The target is the YdaS antitoxin of the YdaST toxin-antitoxin system from Novosphingobium, possibly a single domain of it: MRMDHQTIITDLGGIRALARKLGHNSHTTVQAWFDRNRIPLDRWEEVLGAAKNEGSALSVSDLLPQELRDAAA

The starting binder is a nanobody, numbered sequentially along its chain rather than by an antibody scheme: QVQLVQSGGGLVQAGGSLRLSCAASVRVSSLLMVGWYRQAPGKQRELVADIDIVGTLNYADSGKGRFTISRDNAKNTVYLQMNRLKPEDTAVYYCHALARRGSLEFAWGQGTQVTVSS

The site on the target combines a hydrophobic patch (L41, W44, V60, L64 and L68), an alanine-rich tail (A71 to A73) and charged residues including R2, R38, D42 and E45. The nanobody meets it with all three CDR loops and with framework residues Y37, R45 and W108, which gather around the target's D42. Every structure and binding outcome here comes from computation, with no experimental measurement behind it. The starting design is the first running best.

## Design 1: H96I

The predicted affinity conferred by H96I trails that of the running best. In CDR3, H96 rests against the target's L41 and D42 and hydrogen-bonds to its E45. Isoleucine cannot make that bond and only grazes the target's A72 in a changed pose. A polar side chain probably suits this acidic edge better.

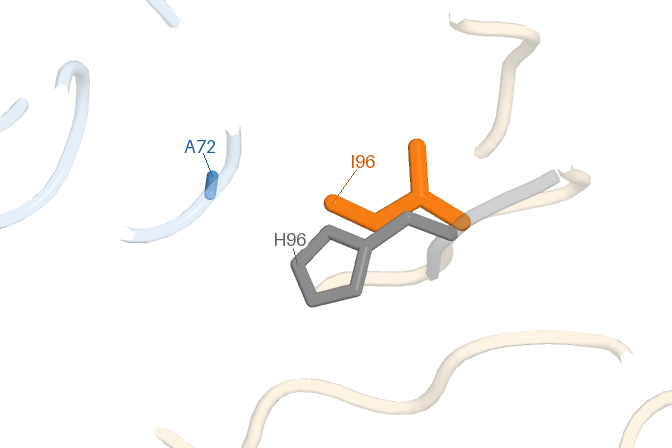
H96I near the target's A72, with the old binder laid onto the new pose; in close-ups the old side chain is gray, the new one orange and the target's residues blue. Each close-up shows one of several predicted models, with close polar atoms joined by dashes; the description keeps to bonds found in a majority of the models.

## Design 2: L32Y, N58G, L98F

With L32Y, N58G and L98F, the predicted association with the target deteriorates sharply. Beforehand, L32 in CDR1 touches the target's A72, N58 in CDR2 lies against its R38, and L98 in CDR3 meets its V60. The variant has no reliable pose. The aromatic rings may crowd the interface, and glycine removes a contacting side chain, but these effects cannot be separated.

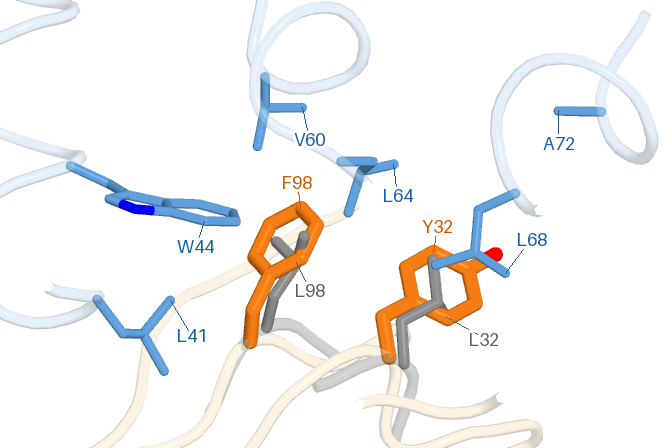
L98F and L32Y with the target's L41, W44, V60, L64, L68 and A72.

## Design 3: A97T, L98P

Against the running best, A97T and L98P are predicted to give a poorer binder. Position 97 loses its faint touch on the target's L41, and position 98 moves from the target's V60 to L64 as the pose shifts. Proline restricts the backbone and may reshape CDR3, though threonine could contribute too.

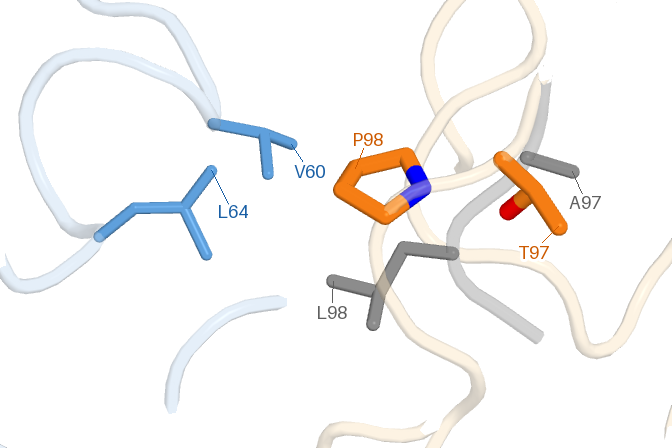
L98P and A97T with the target's V60 and L64, the old binder laid onto the new pose.

## Design 4: D50Y, T56E, L98I

The affinity computed for D50Y, T56E and L98I falls far below that of the running best, and no pose is dependable. In CDR2, tyrosine cannot keep D50's salt bridge to the target's R38, and T56E puts an acid near its E67. Isoleucine also changes the shape that meets the target's V60. Any of these could matter.

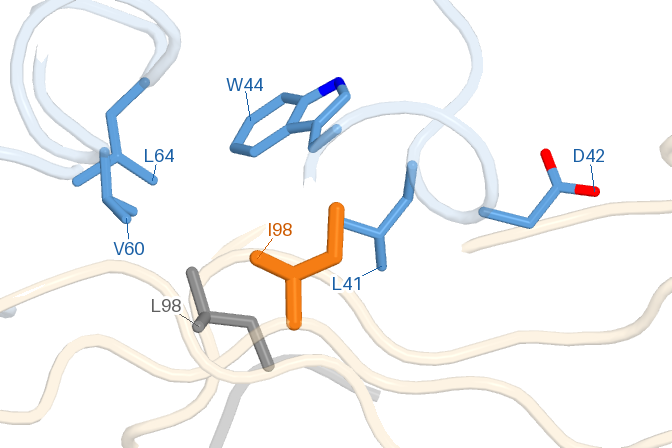
L98I, laid onto the earlier pose, with the target's L41, W44, V60 and L64.

## Design 5: M33Y

With M33Y, the modelled association weakens greatly. M33 in CDR1 nestles against the target's L41, W44 and L68; tyrosine keeps L41 and L68 but loses W44. Elsewhere, the binder's Y37 loses its hydrogen bonds to the backbone of the target's L41 and D42, and the binder's D50 loses its salt bridge to R38. A rigid ring seems to fit poorly here, disturbing contacts well beyond its own.

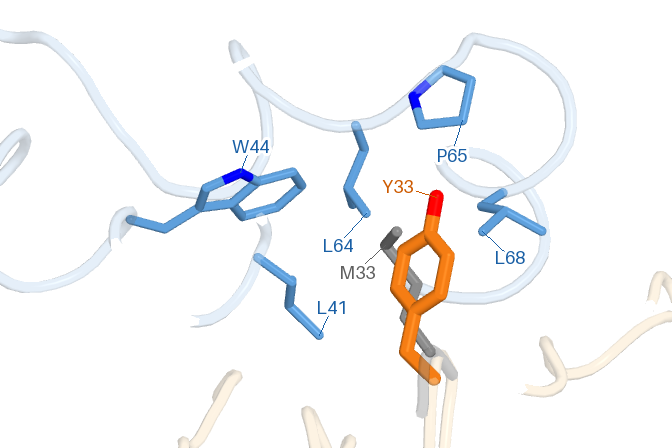
M33Y with the target's L41, W44, L64, P65 and L68.

## Design 6: V34T, I53L, V54G

V34T, I53L and V54G are predicted to make a better binder than the running best. Position 34 still skims the target's L41, L53 brushes its A71 as well as L68, and glycine gives up most of V54's contact with L68. Meanwhile the binder's L32 and M33 gain the target's L64, with M33 leaving L68. Trimming CDR2 may let CDR1 settle differently, although no swap is tested alone. All three carry forward.

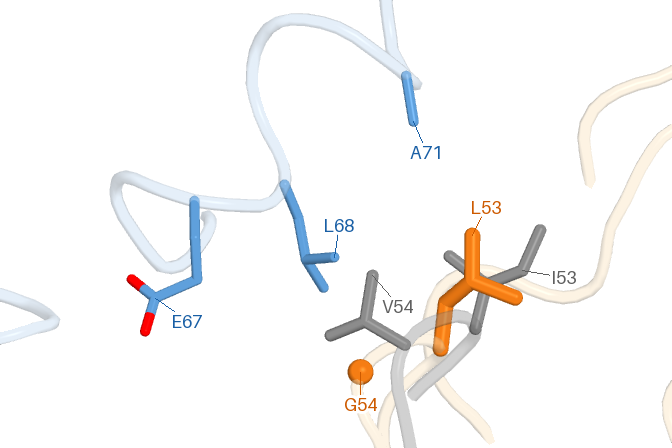
V54G and I53L with the target's E67, L68 and A71.

## Design 7: M33L, D52E

The predicted affinity conferred by M33L and D52E exceeds that of the running best. L33 keeps the target's L41 and W44 but lets go of L64. E52 in CDR2 retains the aspartate's salt bridge to the target's R2 and its contact with L68, despite lying near the like-charged E67.

The binder's L98 and F106 both gain the target's L41, while F106 loses L48. Closer packing around L41 may explain the gain, which belongs to the pair of swaps. Both carry forward.

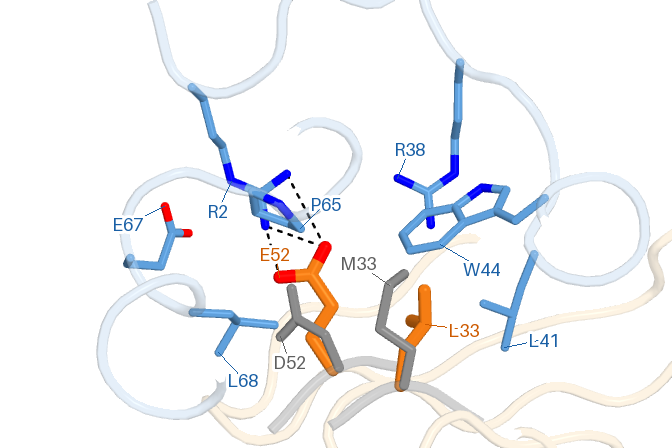
D52E and M33L with the target's R2, R38, L41, W44, E67 and L68.

## Design 8: T56V, L104P, F106Q

With T56V, L104P and F106Q, the computed association deteriorates badly, leaving no trustworthy pose. T56 only grazes the target's R2, but the CDR3 residues do more: L104 covers the target's V60 and A72, and F106 spans its L41, W44, E45 and V60. Proline and polar glutamine plausibly strip away much of this hydrophobic cover.

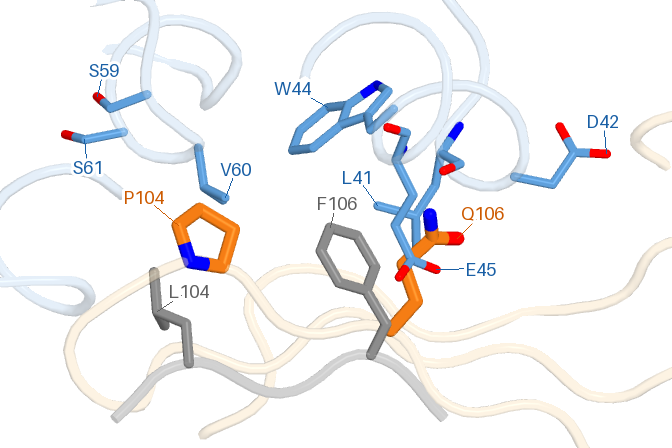
F106Q and L104P, laid onto the earlier pose, with the target's L41, W44, E45 and V60.

## Design 9: L32Q, N58T

Against the running best, L32Q and N58T are expected to leave a much poorer binder. Glutamine puts a polar amide where leucine meets the target's A72, and threonine shortens the reach of the residue lying on its R38. Without a credible pose, neither swap can be singled out.

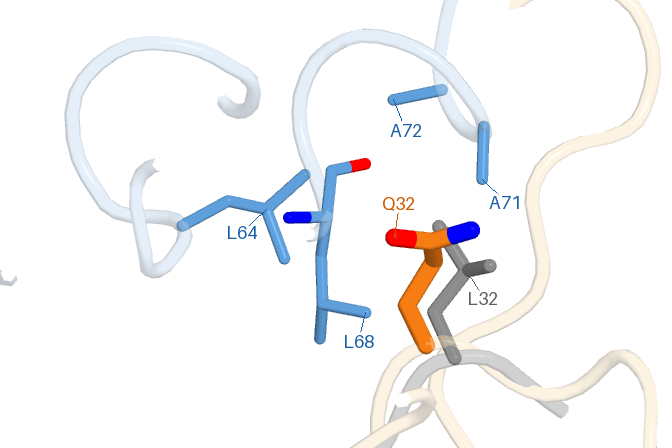
L32Q, laid onto the earlier pose, with the target's L64, L68, A71 and A72.

## Design 10: L32S

The modelled affinity with L32S is far below that of the running best. This swap alone is enough to leave the pose uncertain. Serine is small and polar, so it probably cannot replace leucine against the target's A72 and the nearby leucines. A modest-looking contact can matter a great deal.

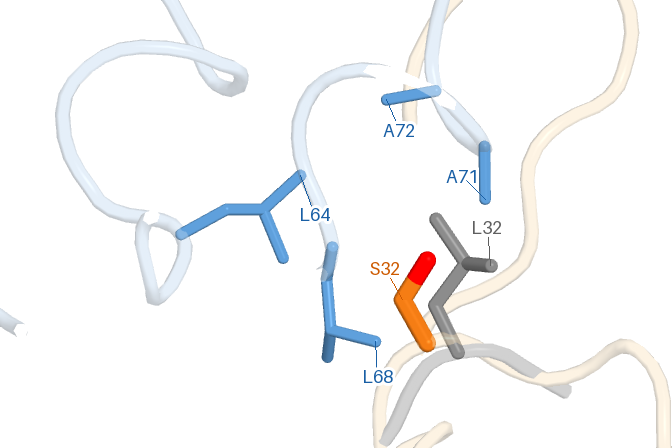
L32S, laid onto the earlier pose, with the target's L64, L68, A71 and A72.

## Design 11: D50R, L98Y, R100I

With D50R, L98Y and R100I, the predicted association is far weaker, and no convincing pose emerges. D50R turns a salt bridge with the target's R38 into likely repulsion. Tyrosine adds bulk where L98 now contacts the target's L41, W44, V60 and L64. Isoleucine lacks the donors with which R100 hydrogen-bonds to the target's backbone from A71 to A73. Each is a plausible cause.

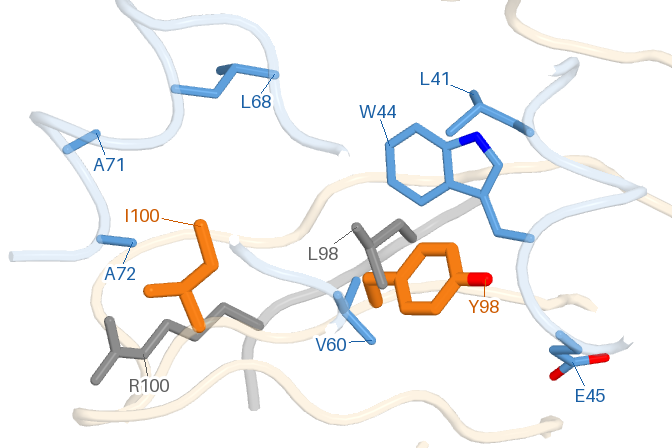
L98Y and R100I with the target's L41, W44, V60, A71 and A72.

## Design 12: E52K, A97W, F106K

E52K, A97W and F106K are predicted to make a far poorer binder than the running best. Lysine at 52 reverses the charge that pairs with the target's R2, tryptophan greatly enlarges a residue that just reaches its L41, and lysine at 106 brings charge onto the hydrophobic patch. The pose is unresolved, so these explanations remain inferences.

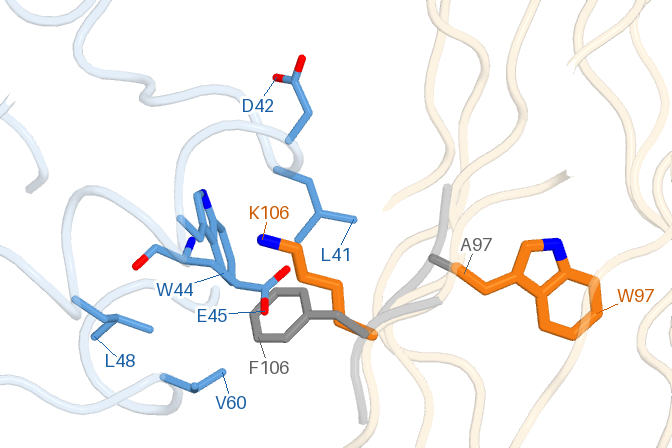
F106K and A97W, laid onto the earlier pose, with the target's L41, W44, E45 and V60.

## Design 13: L32V

The computed affinity conferred by L32V trails that of the running best. Valine contacts the target's L64 and L68 in place of A72, and the binder's R100 loses its hydrogen bond to the backbone of the target's A73. Valine costs less than serine did, suggesting that hydrophobicity helps here while leucine's extra length helps hold the tail.

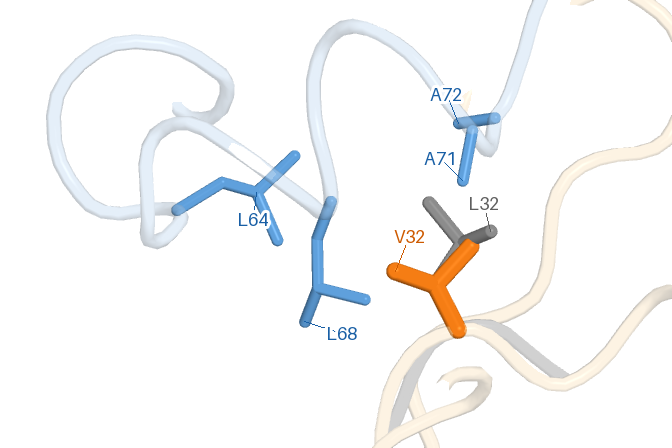
L32V with the target's L64, L68, A71 and A72.

## Design 14: G54E, L98F

With G54E and L98F, the modelled association falls off steeply, and the binder finds no reliable placement. Glutamate adds size and charge beside the target's L68, close to acidic E67. Phenylalanine may be too large for L98's place among the target's L41, W44, V60 and L64. Either could be responsible.

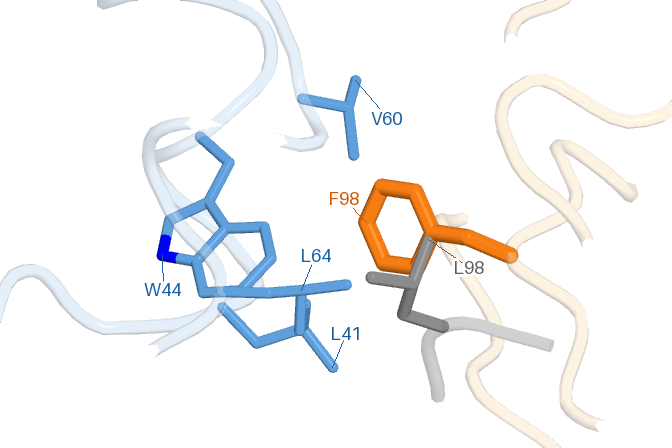
L98F with the target's L41, W44, V60 and L64.

## Design 15: L32N, T56P, L98Y

Against the running best, L32N, T56P and L98Y give a much poorer predicted binder, with no dependable pose. Asparagine makes the contact with the target's A72 polar, recalling L32S. Proline constrains CDR2 near the target's R2, and tyrosine again brings a ring to the hydrophobic patch. Their separate costs are unknown.

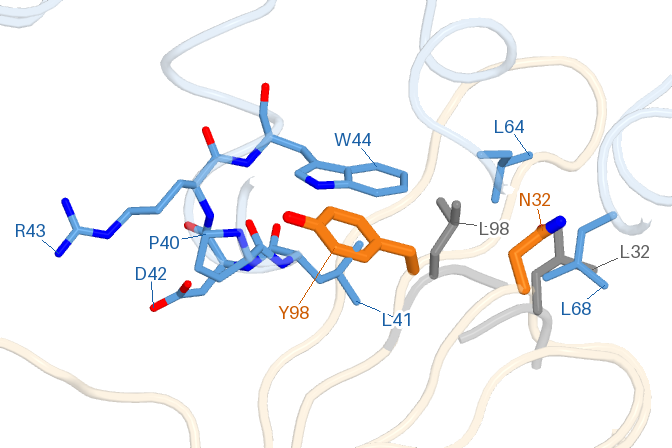
L98Y and L32N, laid onto the earlier pose, with the target's L41, W44, L64 and L68.

## Design 16: L33M, L98F, F106L

The affinity expected from L33M, L98F and F106L lags far behind that of the running best. All three positions lie against the target's L41 and W44, and all stay hydrophobic, yet no clear pose remains. Methionine was tolerated at 33 earlier, which casts suspicion on exchanging leucine and phenylalanine in CDR3. Shape appears to matter as well as hydrophobicity.

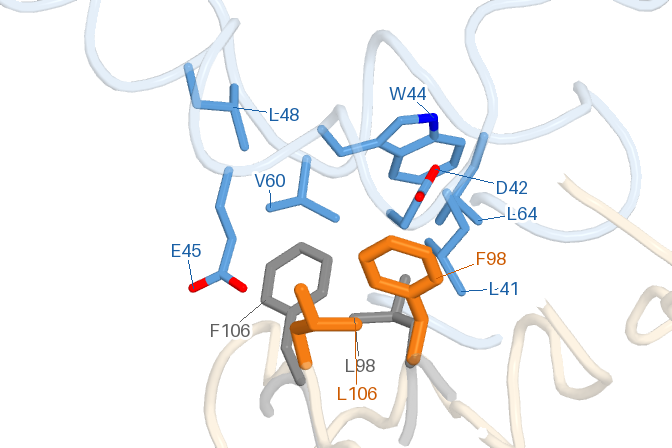
L98F and F106L, laid onto the earlier pose, with the target's L41, W44, V60 and L64.

## Design 17: L33F, L98M, L104I

With L33F, L98M and L104I, the predicted association deteriorates greatly, and the pose is again uncertain. Phenylalanine places a ring by the target's L41 and W44, as M33Y did. The other swaps more subtly reshape the leucines that meet its V60. The ring is a reasonable suspect, though it is not tested alone.

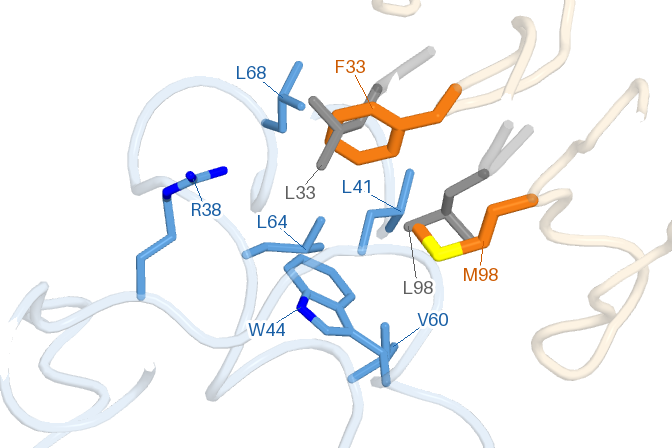
L98M and L33F with the target's L41, W44, V60, L64 and L68.

## Design 18: A97T, L98R, F106Y

A97T, L98R and F106Y are computed to leave a far poorer binder than the running best, without a credible pose. Threonine enlarges a marginal contact with the target's L41, while arginine and tyrosine add a charge and a hydroxyl against its W44 and V60. Burying these groups is probably costly, especially the arginine.

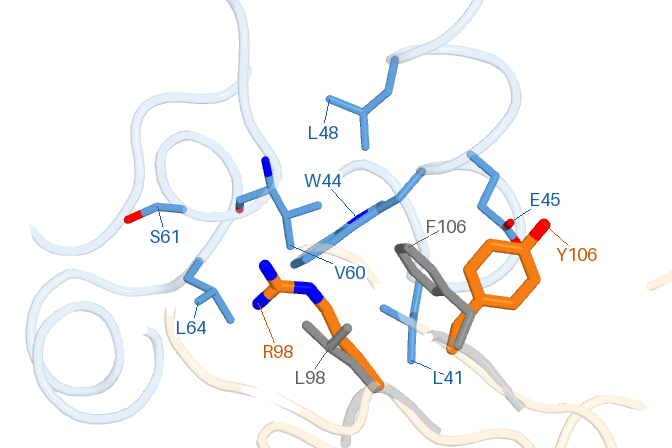
F106Y and L98R, laid onto the earlier pose, with the target's L41, W44, E45, V60 and L64.

## Design 19: V28I

The predicted affinity conferred by V28I exceeds that of the running best, and the swap is kept. Neither valine nor isoleucine at this CDR1 position makes a lasting contact with the target, so the contacts do not explain the gain.

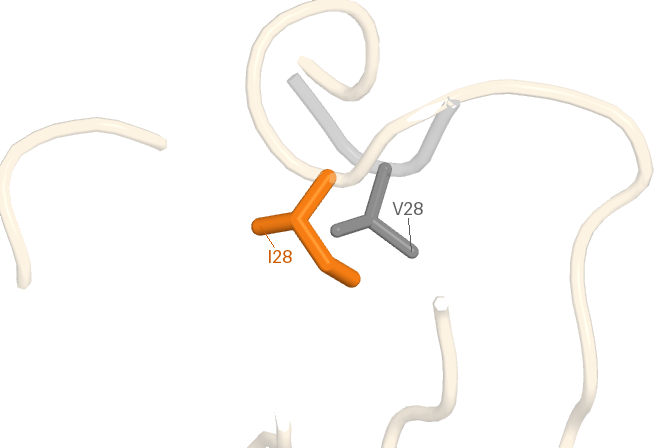
V28I, with no target residue close enough to be drawn.

## The overall best

Design 19 is the overall best, carrying V28I, M33L, V34T, D52E, I53L and V54G. It has a confidently modelled interface and is predicted to bind far better than the start.

Its sequence is: QVQLVQSGGGLVQAGGSLRLSCAASVRISSLLLTGWYRQAPGKQRELVADIELGGTLNYADSGKGRFTISRDNAKNTVYLQMNRLKPEDTAVYYCHALARRGSLEFAWGQGTQVTVSS

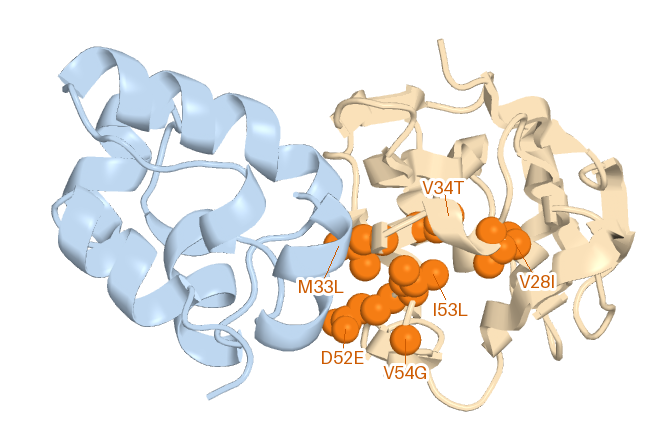
The whole final complex, with the target pale blue, the binder pale orange and the side chains that differ from the start as orange spheres.

## What this target wants

The predictions favor closely fitted hydrophobic side chains on the target's L41, W44, V60 and L64, supplied by the binder's L33, L98, L104 and F106. They also favor leucine at binder position 32, reaching the target's L64 and A72; valine and serine each do worse there.

Around this core, the favored design has acids at 50 and 52 facing the target's R38 and R2, with N58 hydrogen-bonding to its R36. The binder's R100 holds the backbone of the target's tail, while Y37, R45 and W108 surround the target's D42. Beside them, histidine at 96 is preferred to isoleucine.

The predictions argue against aromatic rings at 33 and small polar residues at 32. They also disfavor reversing the CDR2 charges and replacing L98 or F106, although those changes only ever appear alongside other swaps. The predicted gains come from small changes in and around CDR1 and CDR2, with the CDR3 sequence left intact.